The target is a UEV domain-containing protein from Didymodactylos carnosus.

Target sequence: MAKQSQNEIDTMITKVKPKNRDLIRRDIMQALQRPASNLLLKINPYYFNDGSFKDLLCLAGTVAVNYKGNRYNIPIEIWLTDDHPNNPPMCYVKPTPDMYIAASANVESDGHIVIPYLKSWRHPSSDLANLIAQMSDVFGIQPPVYSNPSGANVARTPYPTQGRHI

Starting nanobody binder, numbered sequentially: EVQLQASGGGLVQAGGSLRLSCAASGSGFRILAMAWYRQSPGKERELVAKSGKKSTYYADSVKGRFTISNDAAKNTVDLQMNSLKPEDTAVYYCNAGFRRYGGPPTDVEEVWGQGTQVTVSS

Modelled complex:
């Protein structure tokens, strides 16, 4: 995957004009430099439940997990609020067409990630790099997605299969 | 499948008015926002106005002259363009952001209508 230059990242931050530009830039850069993450920064419209919308910075791609001795790449999005890092990011599992959300205490049926690290988010002790590490740990114990064995596309995306799915 | 049909373009003298209309058709989705973009030759497509349930956006170049309105029951969006200037000459495109029923909240898709020419003569 091609890495984004610092200039590309700075251009996106300048376009979005978040309230805490220096803090958000540092947090993004630290998250993107993690060796286990495969994320890219994007600008996309976010639609809030109250019917409002705003273009936000979003880290999108995969996070690596180890589940029962095997490595898997879990598709996710991390959406940064206008006041990041003062508020927790909005995080989602983004299933591909051949996978399904495995709802749990840590992920809602719509893919919304609700792990304890996000619930207790507090700047400056919380940051994106540690959030990604927490996702890897939590989802390594209980993955947030599975593929249907009868329709599984094992060659494309190595995801855990639901062993008793018949 | 979601399709957009735009209408209302044409030729008008400077200082005049036009009203563009766009209707979304299809089923199995919820429209989150509808927008008008425009593109002049040799320039990038630019957002002119965007209307969601509780949000409205206008480009600085059209504030006070253009009014966007939507009808969620009909899935239509209109752009009332007043005090038109030659600089407003462009192909105007309707755009909709939508979510399919049952999908994740960030699974927003976009669809584009056919462009409609607006020409403002001096």
């Amino acid at each position: 995957m091609a890495k984004q230059s610092q200039n590309e990242i700075d251009t996106m931050i300048t376009k979005v004009k978040p309230k805490n530009r220096d803090l958000i830039r540092r947090d993004i850069m630290q998250a993107l430099q993690r060796p286990a993450s495969n994320l890219l920064l994007k600008i996309n419209p976010y639609y809030f439940n109250d019917g409002s919308f705003k273009d936000l910075l979003c880290l999108a791609g995969t996070v690596a997990v180890n589940y029962k001795g095997n490595r898997y790449n879990i598709p996710i999005e991390i959406w940064l609020t206008d006041d990041h890092p003062n508020n927790p990011p909005m995080c989602y599992v983004k299933p591909t067409p051949d996978m399904y959300i495995a709802a749990s205490a840590n992920v809602e049926s719509d893919g919304h990630i609700v792990i304890p690290y996000l619930k207790s988010w507090r700047h400056p002790s919380s940051d994106l790099a540690n959030l990604i590490a927490q996702m890897s740990d939590v989802f390594g114990i209980q993955p947030p997605v599975y593929s249907n064995p009868s329709g599984a596309n094992v060659a494309r995306t190595p995801y855990p299969t639901q062993g008793r799915h018949i | 499948e979601v399709q957009l049909q735009a209408s209302g373009g044409g030729l008008v003298q400077a200082g005049g008015s036009l009203r563009l209309s766009c209707a979304a058709s299809g089923s199995g989705f919820r429209i989150l926002a509808m927008a008008w973009y425009r593109q002049s030759p040799g320039k990038e497509r630019e957002l002119v106005a965007k209307s969601g349930k509780k949000s409205t956006y206008y480009a600085d170049s059209v504030k006070g002259r253009f009014t966007i309105s939507n009808d969620a029951a009909k899935n239509t969006v209109d752009l009332q363009m007043n005090s038109l200037k030659p600089e407003d000459t462009a192909v105007y495109y309707c755009n909709a952001g939508f979510r399919r029923y049952g999908g994740p909240p960030t699974d927003v898709e976009e669809v584009w209508g056919q462009g409609t020419q607006v020409t403002v003569s001096s």

All structures and outcomes here are computed predictions, not measurements.

Problem: What's the verdict on the binder mutant Lys50→Val with Pro105→Val?

Solution: Unfavourable, with much weaker predicted binding. In CDR2, Lys50 hydrogen-bonds to target Tyr47 and rests against target Phe53, while Pro105 in CDR3 meets target Asp110. Valine cannot supply that hydrogen bond, but the mutant has no reliable placement and either substitution could be responsible.

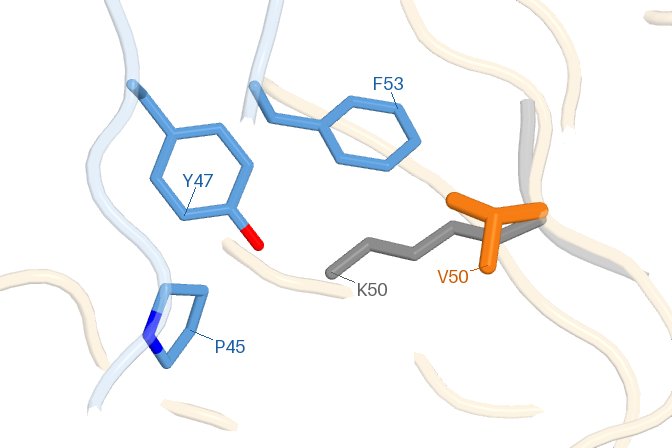
Lys50→Val overlaid on the earlier pose, with the old side chain gray, the new one orange, and target Pro45, Tyr47 and Phe53 blue. Only one of the repeated predictions is pictured each time, with dashes for its possible hydrogen bonds; a bond that most other predictions lack is treated as absent in the text.

Problem: Would dropping Ser51→Tyr with Pro105→Val from the panel mean missing a better binder?

Solution: No; predicted binding declines. Binder Ser51 only grazes target Phe53, and the new contacts are uncertain. Both mutants so far remove the proline beside target Asp110, which suggests, without proving, that it matters.

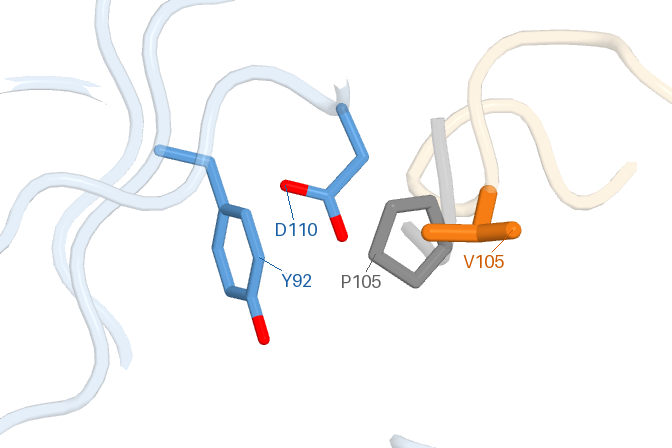
Pro105→Val overlaid on the earlier pose, near target Tyr92 and Asp110.

Problem: Does Thr56→Ser strengthen or weaken the complex?

Solution: It weakens the modelled complex. This CDR2 threonine has no steady target contact and the serine cannot be placed reliably, so contacts do not explain the loss.

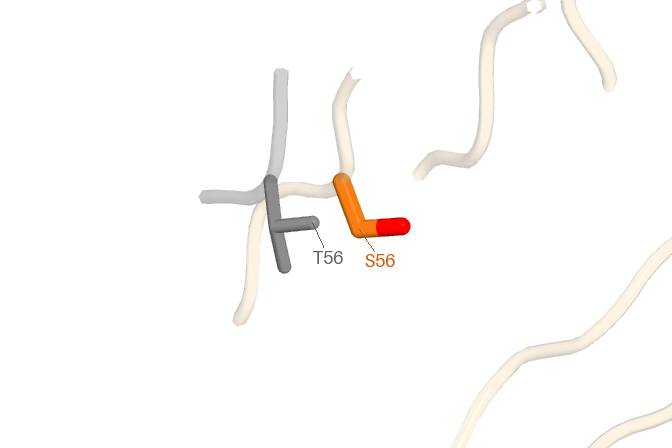
Thr56→Ser, with no target residue close enough to draw.

Problem: Relative to the running best, would Thr106→Leu be expected to raise or lower binding?

Solution: Lower it, the prediction says. Thr106 in CDR3 lies against target Tyr92 and hydrogen-bonds to target Lys94 through both backbone and side chain. Leucine's position is uncertain, but its missing hydroxyl or extra bulk may be the cost.

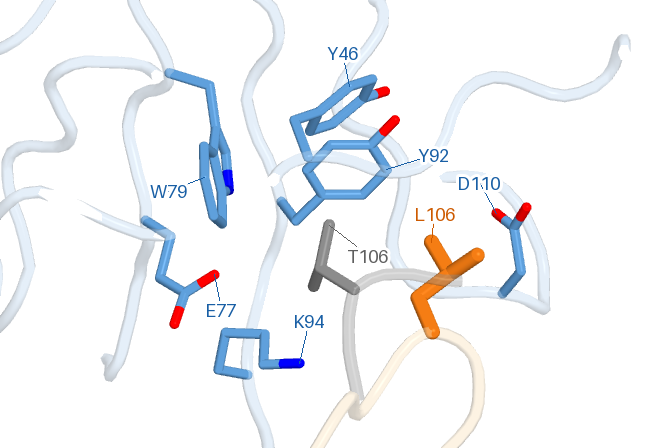
Thr106→Leu among target Tyr46, Glu77, Trp79, Tyr92, Lys94 and Asp110.

Problem: What's the verdict on Leu32→Trp with Asp107→Trp?

Solution: Unfavourable: computed binding falls sharply. Leu32 in CDR1 touches target Tyr47, and Asp107 in CDR3 forms a salt bridge with target Lys94. No clear pose emerges; lost charge and two bulky rings are both plausible causes.

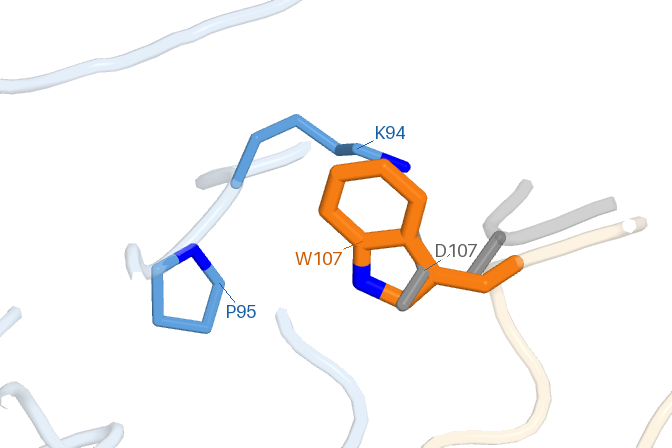
Asp107→Trp overlaid on the earlier pose, near target Lys94 and Pro95.

Problem: Would leaving out Lys50→Gly mean overlooking a better binder?

Solution: No; predicted binding is far weaker, with no dependable pose. Glycine has no side chain to reach target Tyr47 or Phe53. This lone substitution isolates binder Lys50, whose hydrogen bond and packing probably anchor the interface.

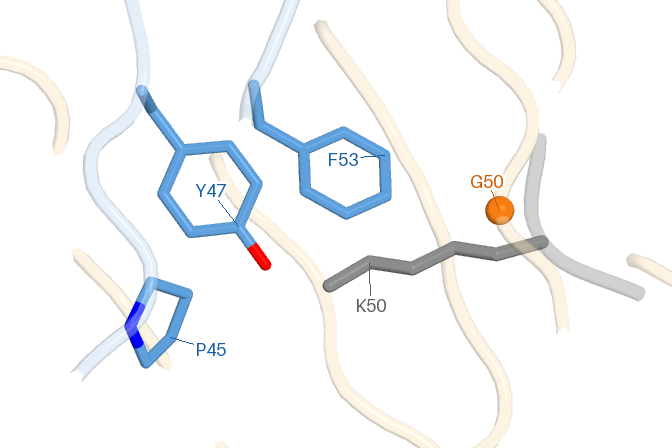
Lys50→Gly near target Pro45, Tyr47 and Phe53.

Problem: Does Arg99→Tyr strengthen or weaken the complex?

Solution: It is predicted to weaken it. Arg99 in CDR3 makes no consistent target contact and the mutant's placement is unresolved, leaving the result unexplained.

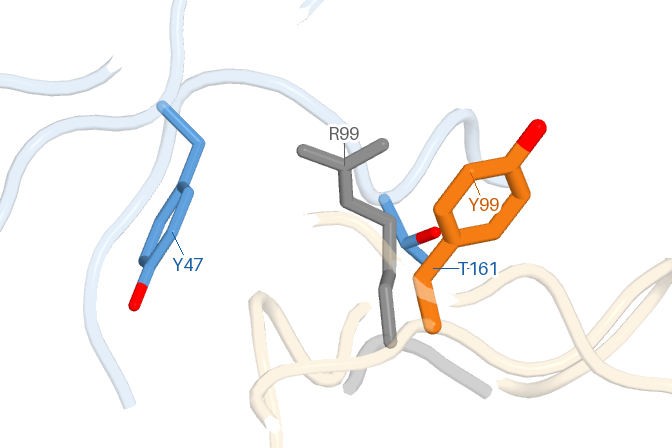
Arg99→Tyr near target Tyr47 and Thr161.

Problem: Would Leu32→Ala be expected to raise or lower binding?

Solution: Lower it, in the model. The new pose is uncertain, but alanine is probably too short to reach target Tyr47 as leucine does. Tryptophan also lost, though in a pair, so fit may matter more than size.

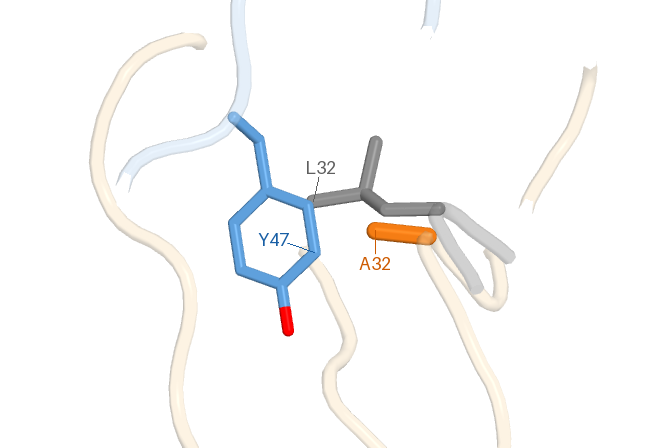
Leu32→Ala beside target Tyr47.

Problem: What's the verdict on Ala33→Lys?

Solution: Unfavourable, with a large predicted loss. Ala33 in CDR1 nestles against target Tyr47 and Phe53. The mutant finds no convincing pose, perhaps because a long, charged side chain cannot fit against those rings.

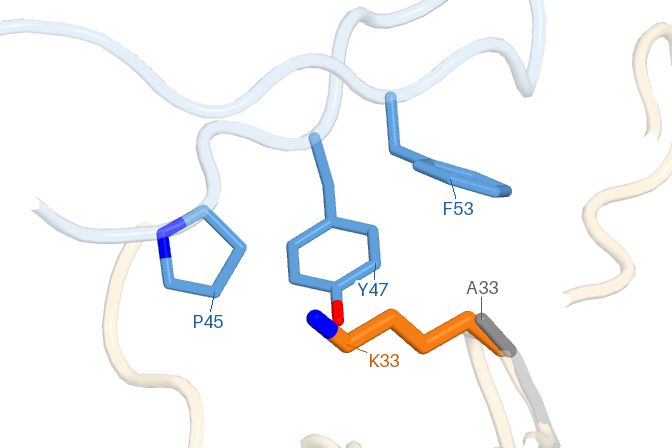
Ala33→Lys overlaid on the earlier pose, near target Pro45, Tyr47 and Phe53.

Problem: Would dropping Asp107→Glu with Val108→Met mean missing a better binder?

Solution: No; modelled binding declines steeply. Binder Asp107 pairs with target Lys94, and Val108 leans on target Tyr47. The replacements keep the charge and hydrophobicity, so length or shape may matter, but the pose is unreliable and their effects cannot be separated.

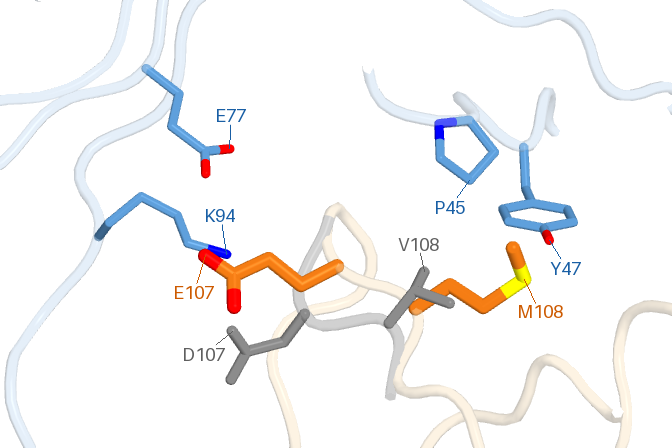
Asp107→Glu and Val108→Met overlaid on the earlier pose, near target Pro45, Tyr47, Glu77 and Lys94.

Problem: Does Pro104→Ser strengthen or weaken the complex?

Solution: It strengthens the predicted complex, and this mutant replaces the start as the running best. Pro104 in CDR3 has no steady contact, whereas serine brushes target Lys94 and Asp110. A small polar residue may suit those charged neighbours, or may let the loop relax.

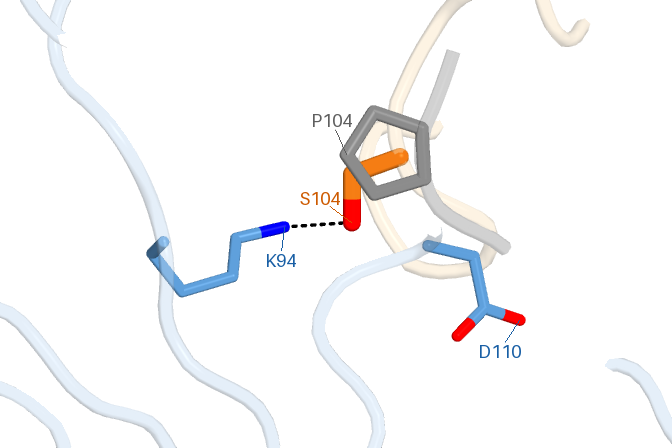
Pro104→Ser near target Lys94 and Asp110.

Problem: Relative to the running best, would Gly52→Ser with Thr56→Ser raise or lower binding?

Solution: Predicted binding rises, and both substitutions carry forward. Binder Gly52 only skims target Gly51 and Phe53; serine hydrogen-bonds to the former's backbone and packs against the latter. Binder Lys54 gains packing with target Gly51, while Ala33 loses its contact with target Phe53 and Ser55 its hydrogen bond to that residue's backbone. Binder position 56 still lacks steady contact, and its substitution lost alone earlier, so Gly52→Ser is the likelier contributor, though it is not isolated.

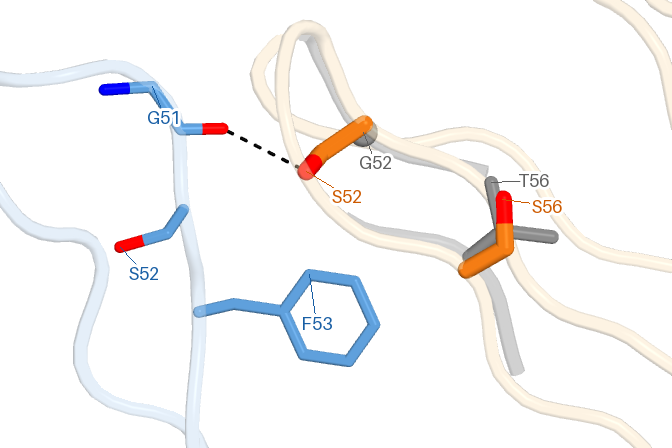
Gly52→Ser and Thr56→Ser with target Gly51, Ser52 and Phe53.

Problem: What's the verdict on Ala33→Lys with Ser55→Asn?

Solution: Unfavourable, with far weaker computed binding and no trustworthy pose. Binder Ala33 touches target Tyr47, and Ser55 lies against target Ser52 and Phe53. The lysine was costly alone, so little can be inferred about asparagine.

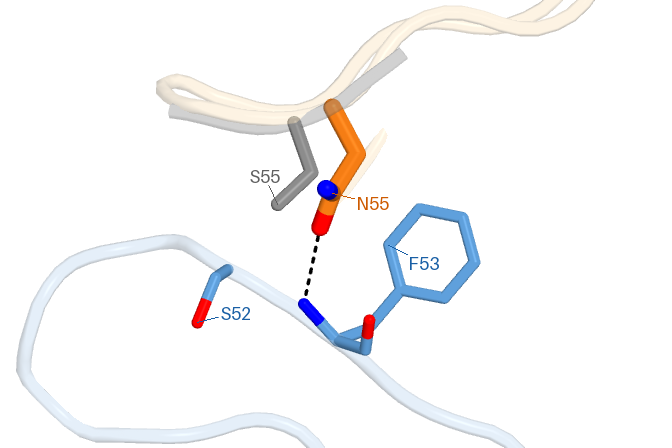
Ser55→Asn beside target Ser52 and Phe53.

Problem: Would omitting Ala33→Leu with Ser52→Asp mean passing over a better binder?

Solution: No; predicted binding drops greatly, and the new contacts are unclear. Leucine may crowd target Tyr47 where alanine fits. Aspartate may be unable to replace serine's hydrogen bond to the backbone of target Gly51. Either could explain the loss.

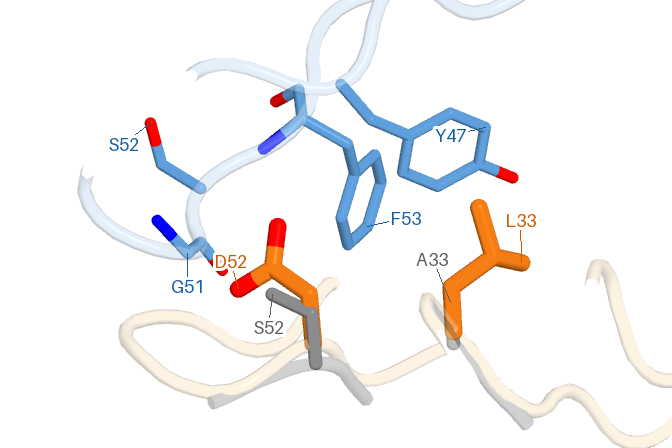
Ser52→Asp and Ala33→Leu overlaid on the earlier pose, near target Tyr47, Gly51, Ser52 and Phe53.

Problem: Does Thr106→Tyr with Val108→Glu strengthen or weaken the complex?

Solution: It greatly weakens the modelled complex, leaving no settled pose. In the running best, Thr106 hydrogen-bonds to target Glu77 and Lys94 and sits against target Trp79 and Tyr92. Tyrosine may be too large there, while glutamate puts charge where valine meets target Tyr47.

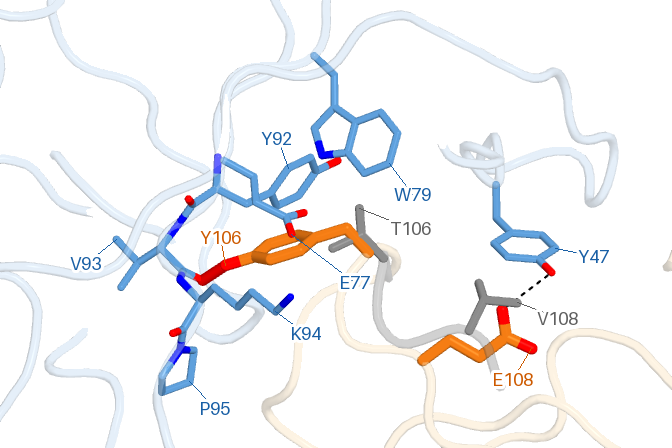
Thr106→Tyr and Val108→Glu near target Tyr47, Glu77, Trp79, Tyr92 and Lys94.

Problem: Would Ile31→Leu with Tyr101→Pro be expected to raise or lower binding?

Solution: Raise it, by prediction, so both join the running best. Neither binder position, in CDR1 and CDR3 respectively, contacts the target steadily before or after. Binder Tyr57 gains packing against target Phe53, suggesting an indirect effect that cannot be assigned to either substitution.

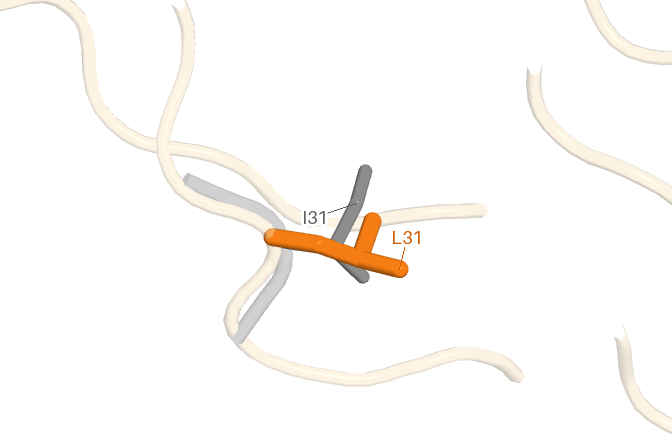
Ile31→Leu, with no target residue close enough to draw.

Problem: What's the verdict on Gly97→Pro?

Solution: Favourable: predicted binding improves, and the substitution is kept. Gly97 in CDR3 has no steady contact, but proline rests on target Tyr47. Binder Arg99 gains a hydrogen bond to that tyrosine's backbone, while Ala33 loses its packing there. Proline plausibly adds nonpolar surface and stiffens the loop.

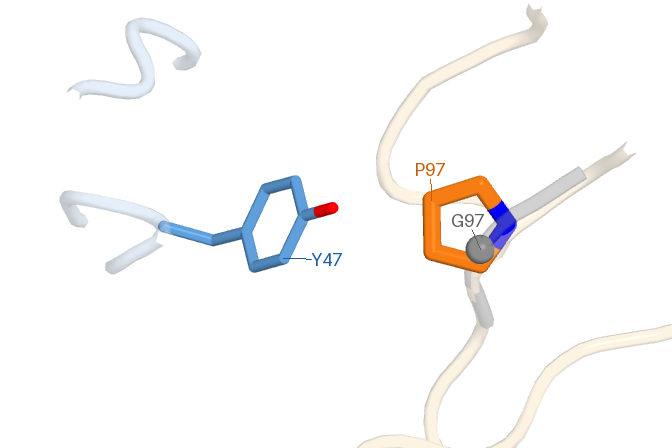
Gly97→Pro beside target Tyr47.

The overall best combines Ile31→Leu, Gly52→Ser, Thr56→Ser, Gly97→Pro, Tyr101→Pro and Pro104→Ser. It is predicted to bind far better than the start, with a confidently modelled interface.

Final sequence: EVQLQASGGGLVQAGGSLRLSCAASGSGFRLLAMAWYRQSPGKERELVAKSSKKSSYYADSVKGRFTISNDAAKNTVDLQMNSLKPEDTAVYYCNAPFRRPGGSPTDVEEVWGQGTQVTVSS

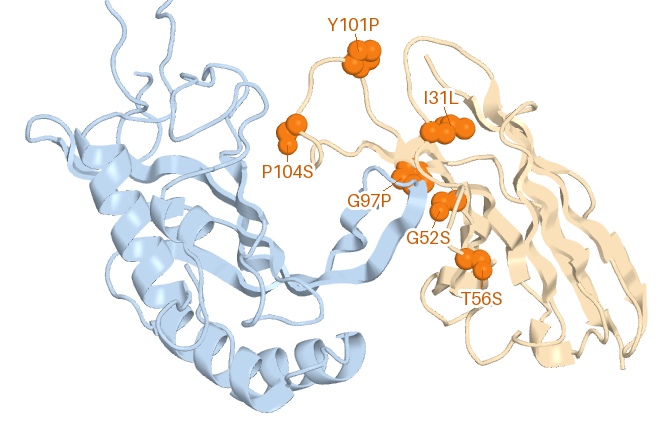
The final complex, with the target pale blue, the binder pale orange, and side chains that differ from the start as orange spheres.

The predictions favour a binder that fits closely around target Tyr47 and Phe53. Binder Lys50 touches both and hydrogen-bonds to the tyrosine, which also takes nonpolar packing from Leu32, Pro97 and Val108, and a hydrogen bond to its backbone from Arg99. Along target Gly51 to Phe53, the favoured design offers backbone pairing through Lys54, small hydroxyl side chains at binder positions 52 and 55, and aromatic packing from Tyr57.

At the second patch, the predictions favour a compact, hydrogen-bonding Thr106 among target Glu77, Trp79, Tyr92 and Lys94, with binder Asp107 supplying the salt bridge and Ser104 and Pro105 alongside. They argue against removing binder Lys50, shrinking Leu32, putting lysine at position 33, or making Thr106 larger and hydrophobic. Paired substitutions also suggest, less conclusively, avoiding longer side chains at binder positions 107 and 108. The predicted gains all come from positions that initially have little or no target contact, with the main anchors left in place.